# Reshaping a nanobody against a MarR family transcriptional regulator

The target is a DNA-binding MarR family transcriptional regulator from Actinomycetes.

Target sequence, numbered sequentially like the binder's: MNPAGDSATRGEESPPPYAAGAQLGWALAVVKRVFYDQVADSVRDLPGGPRGYLMLAALSLGRRPSQLALANQLGLDRTVVTYLLDELEAAGLVERRPDPSDRRARQVLITDAGSVALTEYSNRVGEDERRLLAPLTAAEAAAFSSMITRVARAAQNGPDAGGICPATDC

Starting nanobody, numbered straight along the chain rather than by an antibody scheme: QVQLVESGGGLVQAGGSLRLSCAASRSITIFNVIGWYRQAPGKQRELVADILSNGVTDYADSVKGRFTIARDNAKNTAYLQMNSLKPEDTAVYYCNAQIGFLGEFELWGQGTQVTVSS

Folding the sequences together gives this model.
Amino acid sequence: MNPAGDSATRGEESPPPYAAGAQLGWALAVVKRVFYDQVADSVRDLPGGPRGYLMLAALSLGRRPSQLALANQLGLDRTVVTYLLDELEAAGLVERRPDPSDRRARQVLITDAGSVALTEYSNRVGEDERRLLAPLTAAEAAAFSSMITRVARAAQNGPDAGGICPATDC
Amino acid sequence: QVQLVESGGGLVQAGGSLRLSCAASRSITIFNVIGWYRQAPGKQRELVADILSNGVTDYADSVKGRFTIARDNAKNTAYLQMNSLKPEDTAVYYCNAQIGFLGEFELWGQGTQVTVSS
Repeated sequence: MNPAGDSATRGEESPPPYAAGAQLGWALAVVKRVFYDQVADSVRDLPGGPRGYLMLAALSLGRRPSQLALANQLGLDRTVVTYLLDELEAAGLVERRPDPSDRRARQVLITDAGSVALTEYSNRVGEDERRLLAPLTAAEAAAFSSMITRVARAAQNGPDAGGICPATDC
Repeated sequence: QVQLVESGGGLVQAGGSLRLSCAASRSITIFNVIGWYRQAPGKQRELVADILSNGVTDYADSVKGRFTIARDNAKNTAYLQMNSLKPEDTAVYYCNAQIGFLGEFELWGQGTQVTVSS
């Protein structure tokens, strides 16, 4: 726990060498939870909240998936997806139309209003990120963003020597 | 139908310059990260440069000081300015973008060839 009022004297340019411990896990968990809570609040007026946001983001790719394909892509139950699509369609953010190649399926599309909403909510998420990093100076926030992104990309690419060309990209 | 379309590749002499473009069919403000990767024959694909939505950039050591990544939200386009090109920069260059507040979705372009002759 950091006592109030003494953090102003910690502006030294030479941080201590990294010493492995449990403190990284705690910090990551706290930051992730706070960020997600802020995002959830920022998108609460969107039908489905964060799930609605993810659905609009997926649909912005322009693939016109079936409802089943969308449920699989998002890892959601079909009933949840149907309910979310009903709400989003009622709000004018998505539409469903018959799939000409499969009579039992309907294509899901984002509307122009949905695309505008996605951009507006994405801007709010950007503001949430700025607020999360507000304890840092601008230079520190830029360095943090660069370093955490580098760590994240390395973690995604692990020691998997076979990851040169994913099948869908070739 | 969001797609990333690369352009600006070609053949150039060592020491020359090229500017690659990555155009998107929708607003790039929804992209959390836009990056350029390259792959030379027989080698693994490697990150060349990326730019975050907040404007922060990062570069591979081999291109620092020579390459500059930028994004132009008004034109829905990201650019890679490549100066002082060397034969070892020869590769297919791919644009990559991540979308969603947790980076849940990824797009790749089809790639553009850059060839640097001695």

The structures and the binding outcomes below are all computed; no affinity has been measured to support them.

## 1. N96R

N96R, within the binding region of the nanobody, was predicted to favor binding to the target, and the candidate became the incumbent. Asn96, in CDR3, had made only slight contact with the target's Arg153, and Arg96 settled on nothing in particular. Elsewhere, the binder's Val2 gained a backbone-to-backbone hydrogen bond with target Ser60, and Asp58 moved its salt bridge from Arg150 to Arg153. Binder residues Glu104 and Leu107 let go of Leu54 and Leu61. The contacts at position 96 do not explain the gain.

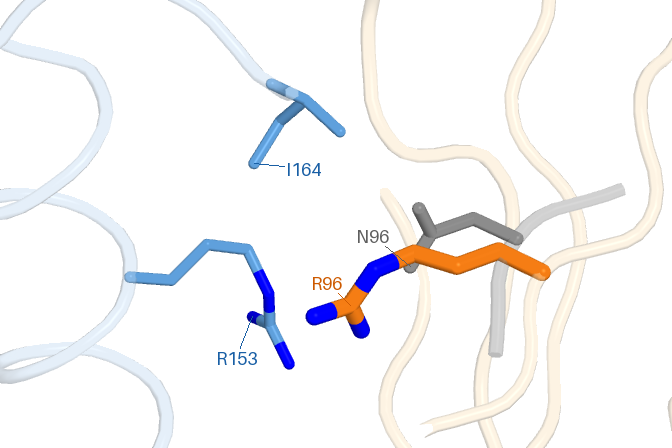
Close-up of N96R, with the old side chain in gray, the new one in orange, and the target's Arg153 and Ile164 in blue. Throughout, dashed lines are the polar contacts of just the one model drawn; the text goes by what most predictions agree on, which may be fewer bonds.

## 2. L102R

The predicted effect of L102R on binding was neutral, so the incumbent stayed. Leu102, in CDR3, had no lasting contact with the target, whereas Arg102 lay against the target's Tyr36. A long side chain can reach that ring, but the extra contact apparently brought no net benefit.

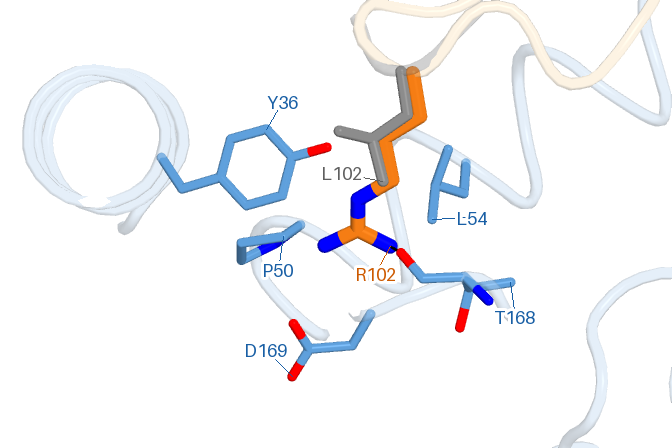
Close-up of L102R with target residues Tyr36, Pro50, Leu54, Thr168 and Asp169.

## 3. I30D/R96G/F101W

For the I30D/R96G/F101W variant, the interface with the target was predicted to bind far worse, and the incumbent was kept. In the incumbent, Ile30 of CDR1 sat against target residues Leu118, Thr119 and Ser122, and Phe101 of CDR3 was surrounded by Val39, Pro50, Tyr53, Leu54 and Val125. Arg96 had no firm partner. The model could not place the new candidate reliably, so its contacts cannot be read. A charged Asp30 beside Leu118 may have hurt, but the three replacements were not separated.

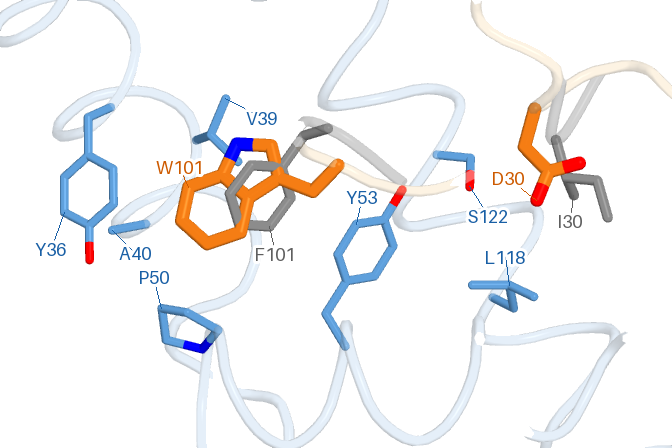
Close-up of F101W and I30D with target residues Tyr36, Val39, Ala40, Pro50, Tyr53, Leu118 and Ser122.

## 4. R26K/D58S

R26K/D58S, within the binding region of the nanobody, was predicted to disfavor binding to the target, leaving the incumbent in place. In CDR1, Arg26 had lightly met target residues Asp112 and Ser115, and Lys26 formed a hydrogen bond to Ser115. In CDR2, Asp58 gave up its salt bridge with the target's Arg153, and Ser58 made only glancing contact there and at Ser146. Binder Glu104 regained Leu54. The lost charge pairing probably mattered, though the pair was tested only together.

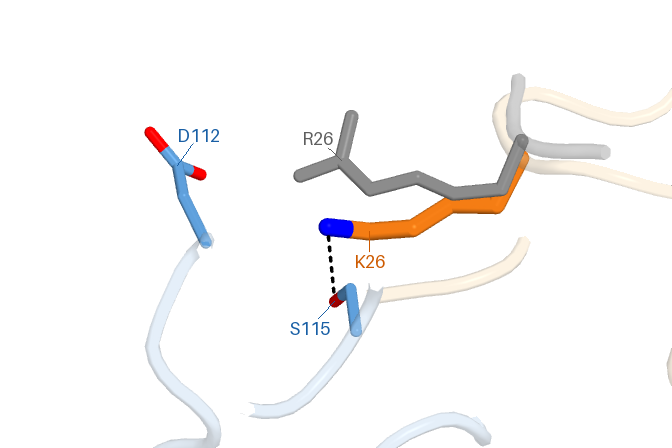
Close-up of R26K with target residues Asp112 and Ser115.

## 5. V33I

The predicted effect of V33I on binding was favorable, and this candidate became the incumbent. Val33, in CDR1, had no steady contact with the target; the slightly larger Ile33 just reached Thr149. The modelled pose shifted, and the binder's Glu104 came to rest on target Leu54. These changes are too modest to account for the gain with any confidence.

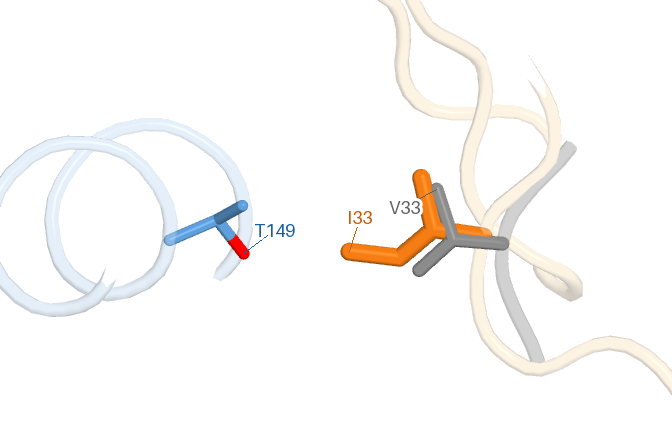
Close-up of V33I with target residue Thr149.

## 6. L102R

For the L102R variant, now built on the Ile33 background, the interface with the target was predicted to bind no differently, and the incumbent stood. Leu102 had brushed the target's Phe35, while Arg102 lay along Tyr36. At the same time, the neighboring Phe101 lost its contacts with Leu54 and Val125, which may have offset the gain.

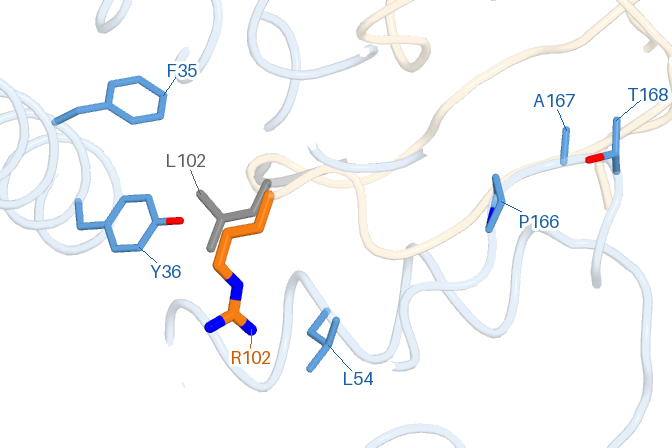
Close-up of L102R with target residues Phe35, Tyr36, Leu54, Pro166, Ala167 and Thr168.

## 7. S53P

S53P, within the binding region of the nanobody, was predicted to disfavor binding to the target, and the incumbent was retained. Ser53, in CDR2, had lightly touched the target's Glu129; Pro53 had no lasting contact. Swapping a small polar side chain for a nonpolar one beside an acidic residue may have contributed, although so slight a contact is a thin explanation.

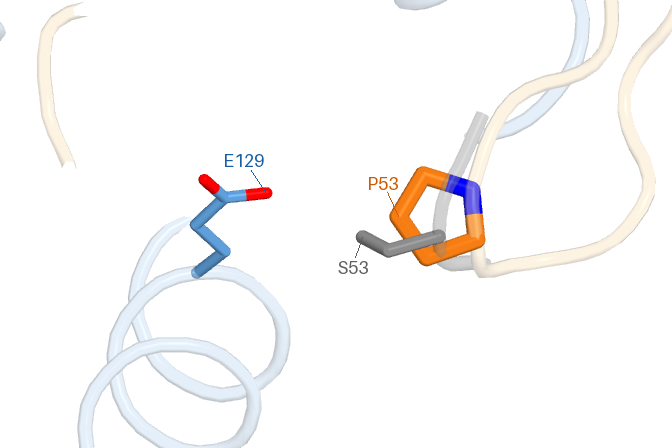
Close-up of S53P with target residue Glu129.

## 8. I99L/E104P

The predicted effect of I99L/E104P on binding was detrimental, so the incumbent was unchanged. Both replacements are in CDR3. Leu99 kept Ile99's contact with target Ala57, but Pro104 gave up Glu104's contact with Leu54 for a light one with Gln156. The pose shifted: Phe101 met Phe35 and Leu102 met Leu54, while Asp58 left Arg150. Separating those opposite charges may have been costly, but neither replacement can be blamed alone.

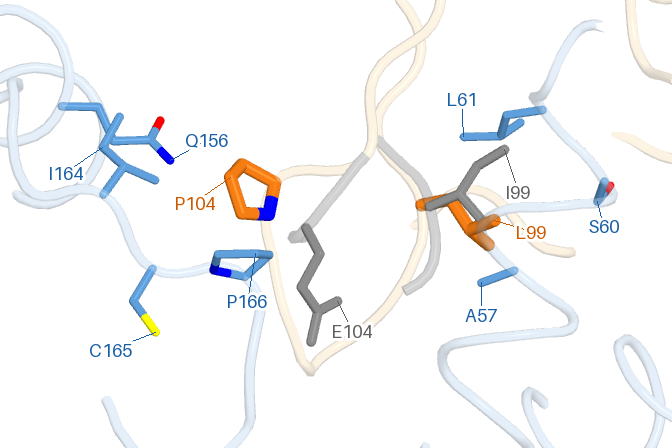
Close-up of I99L and E104P with target residues Ala57, Ser60, Leu61, Gln156, Ile164, Cys165 and Pro166.

## 9. L102P/E104M

For the L102P/E104M variant, the interface with the target was predicted to bind no differently, and the incumbent remained. In CDR3, Pro102 traded Leu102's light touch on target Phe35 for firmer contact with Tyr53, Leu54 and Ala57. Met104 left Leu54 and grazed Gln156, Ile164 and Pro166. As the pose shifted, Arg26 gained a hydrogen bond to Ser115, Phe31 reached Leu61 and Phe101 reached Phe35. Ile30 lost Thr119, and Phe101 lost Pro50 and Leu54. Gains and losses seem to have balanced.

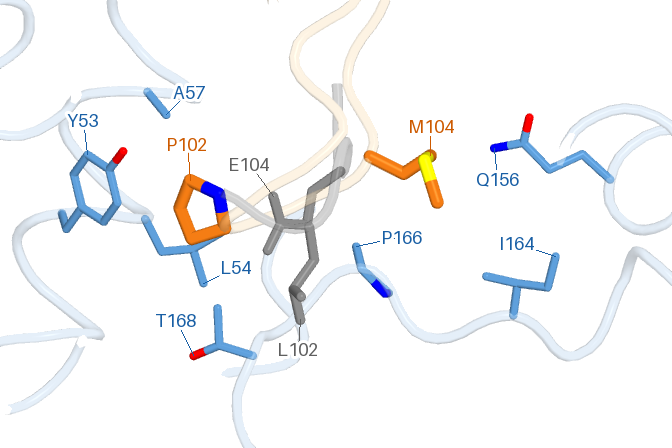
Close-up of L102P and E104M with target residues Tyr53, Leu54, Ala57, Gln156, Ile164, Pro166 and Thr168.

## 10. I30L/G100D

I30L/G100D, within the binding region of the nanobody, was predicted to disfavor binding to the target strongly, and the incumbent held. In CDR1, Leu30 kept Ile30's contact with target Leu118 but lost Thr119 and Ser122. In CDR3, Asp100, like Gly100, only skimmed Tyr53 and Ala57, adding Leu54. Ile99 gained Leu61 and Leu102 gained Leu54, but Asp58 lost Arg150, and Phe101 lost Pro50 and Leu54. A new charge in this largely nonpolar area may have been unwelcome, though the two replacements were not separated.

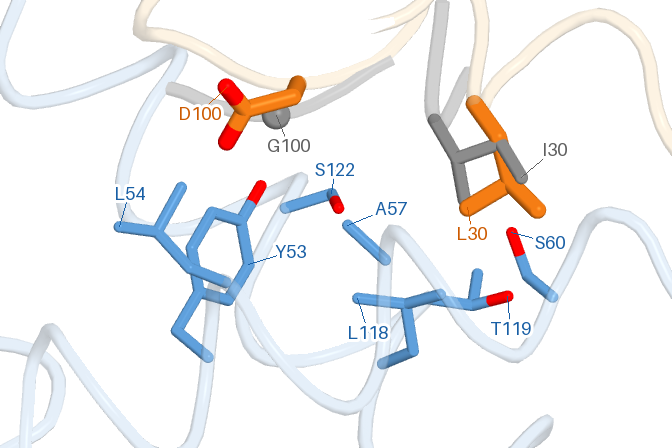
Close-up of I30L and G100D with target residues Tyr53, Leu54, Ala57, Ser60, Leu118, Thr119 and Ser122.

## 11. S27D/V56I/F101Y

The predicted effect of S27D/V56I/F101Y on binding was detrimental, and the incumbent stayed. Asp27, in CDR1, made firmer contact with target Thr119 than Ser27 had. Ile56, in CDR2, kept Val56's contacts with Ala142 and Ser145 but not Ser146. In CDR3, Tyr101 held only Tyr53 and Val125, where Phe101 had also met Tyr36, Val39, Pro50 and Leu54. The pose shifted, Arg26 gained a hydrogen bond to Ser115, and Leu52 and Glu104 lost Ser145 and Leu54. Tyrosine's added polarity may suit this nonpolar pocket poorly, but the trial does not isolate it.

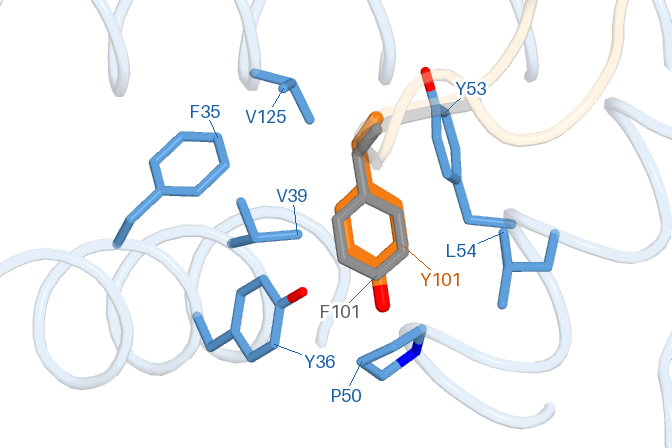
Close-up of F101Y with target residues Phe35, Tyr36, Val39, Pro50, Tyr53, Leu54 and Val125.

## 12. V56G/E104Q

For the V56G/E104Q variant, the interface with the target was predicted to bind better, and this candidate became the incumbent. In CDR2, Gly56 kept only faint contact with target residues Ala142 and Ser146, where Val56 had rested on both and on Ser145. In CDR3, Gln104 stayed against Leu54 as Glu104 had. Removing a charge while keeping that nonpolar contact may have helped, but the share of each replacement is unknown.

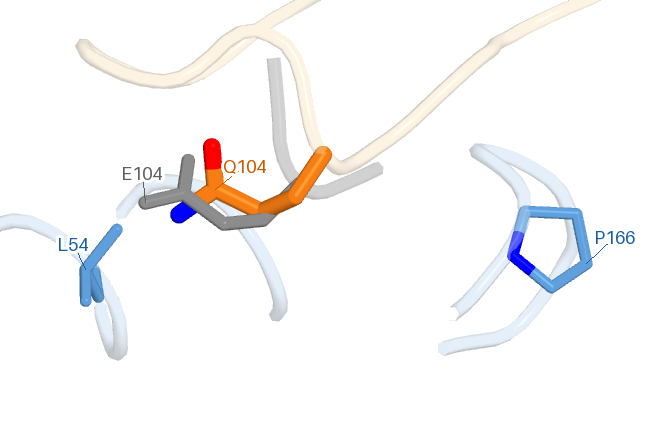
Close-up of E104Q with target residues Leu54 and Pro166.

## 13. D58N/L102R/G103L

D58N/L102R/G103L, within the binding region of the nanobody, was predicted to favor binding to the target, and the candidate became the incumbent. In CDR2, Asn58 replaced Asp58's salt bridges to target Arg150 and Arg153 with hydrogen bonds to Arg150 and to Ser146, including its backbone. In CDR3, Arg102 kept Leu102's contact with Tyr36 and added Leu54. Gly103 had touched nothing steadily; Leu103 lay against Leu54, Leu74 and Ala167. Ile99 gained Leu118, Phe101 gained Tyr36 but lost Val125, and Leu107 gained Leu61. The larger nonpolar side chain at 103 probably suited its nonpolar neighbors, although this trial alone cannot assign the credit.

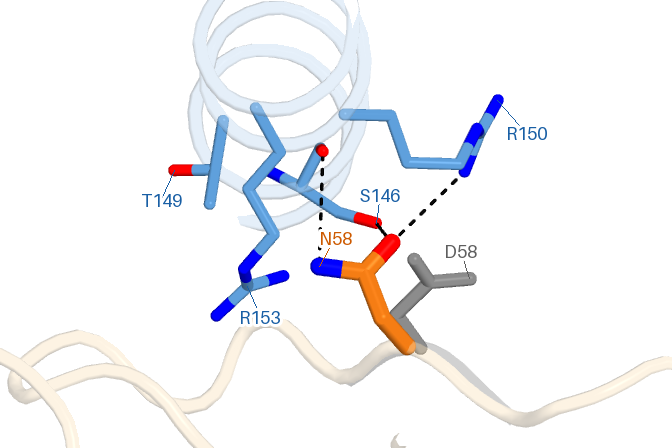
Close-up of D58N with target residues Ser146, Thr149, Arg150 and Arg153.

## 14. I30F/D50N/F101Y

The predicted effect of I30F/D50N/F101Y on binding was strongly detrimental, so the incumbent was kept. Ile30 had sat against target residues Leu118, Thr119 and Ser122; Asp50, in CDR2, had formed a salt bridge with Arg153; and Phe101 had filled the pocket of Tyr36, Val39, Pro50, Tyr53 and Leu54. No trustworthy placement emerged for the new candidate. Neutral Asn50 cannot form a salt bridge with Arg153, a plausible part of the loss, but the replacements came together.

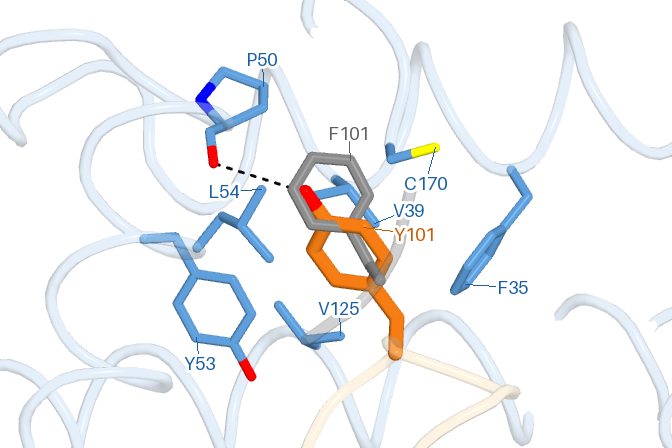
Close-up of F101Y with target residues Phe35, Val39, Pro50, Tyr53, Leu54, Val125 and Cys170.

## 15. L103G

For the L103G variant, the interface with the target was predicted to bind worse, and the incumbent stayed. Gly103 lost Leu103's contacts with target residues Leu54, Leu74 and Ala167, and the nearby Ile99 lost Leu118. With only this position changed, the result supports an inference that the nonpolar side chain at 103 was contributing.

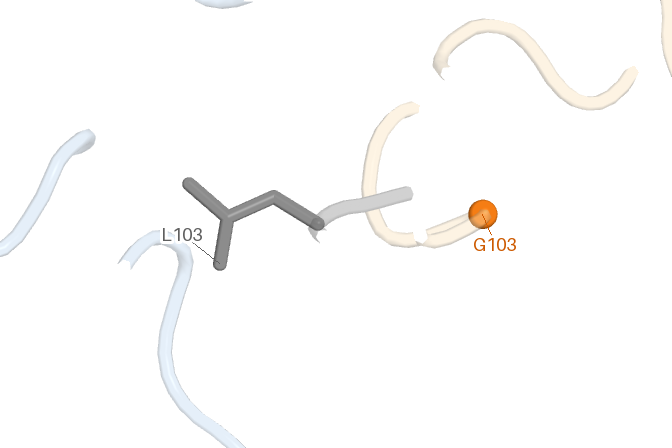
Close-up of L103G, with the old binder laid onto the new pose and no target residue close enough to be drawn.

## The final design

The best candidate was D58N/L102R/G103L, built on the earlier N96R, V33I and V56G/E104Q replacements. It was predicted to bind far better than the starting nanobody.

Final nanobody sequence: QVQLVESGGGLVQAGGSLRLSCAASRSITIFNIIGWYRQAPGKQRELVADILSNGGTNYADSVKGRFTIARDNAKNTAYLQMNSLKPEDTAVYYCRAQIGFRLQFELWGQGTQVTVSS

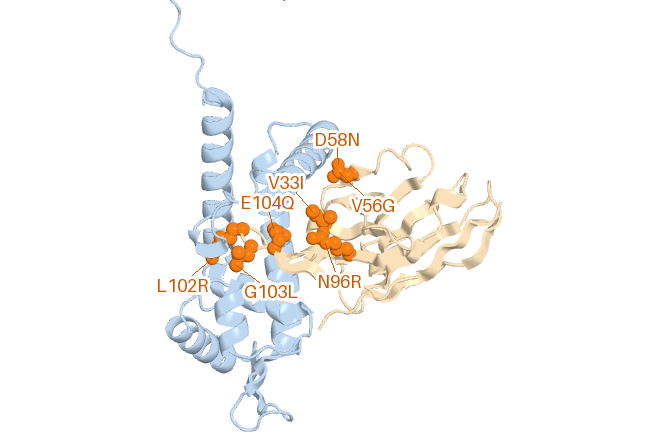
The whole final complex, with the target in pale blue, the binder in pale orange, and side chains that differ from the start as orange spheres.

## What this target wants from a binder

The predictions favor a CDR3 that presents nonpolar side chains to the target's helices. Phe101 fills the pocket of Tyr36, Val39, Pro50, Tyr53 and Leu54; Trp and Tyr there appeared only in losing combinations, so keeping Phe is prudent, not proven. Leu103 has the clearest support, since reverting it alone was unfavorable. Phe105 and Leu107 extend the nonpolar surface but were never varied. Position 102 tolerates Arg, which was neutral alone in two backgrounds. At 104, Gln looks suitable, though it was tested only alongside V56G.

In CDR1, Ile30 suits the patch at Leu118, Thr119 and Ser122; Asp, Leu and Phe all featured in strongly unfavorable combinations, none isolated. Ile33 was favored on its own.

CDR2 calls for polar partners. Asp50 pairs with Arg153, and position 58 should be able to engage Ser146 and Arg150: Asn came with a gain, Ser with a loss, both in combinations. Arg96 was favored alone despite lying near the like-charged Arg153, for reasons the contacts leave open.

The predictions advise against Pro at 53, which was unfavorable by itself. They also urge caution about placing acidic residues at 30 or 100, or trimming the nonpolar side chain at 103.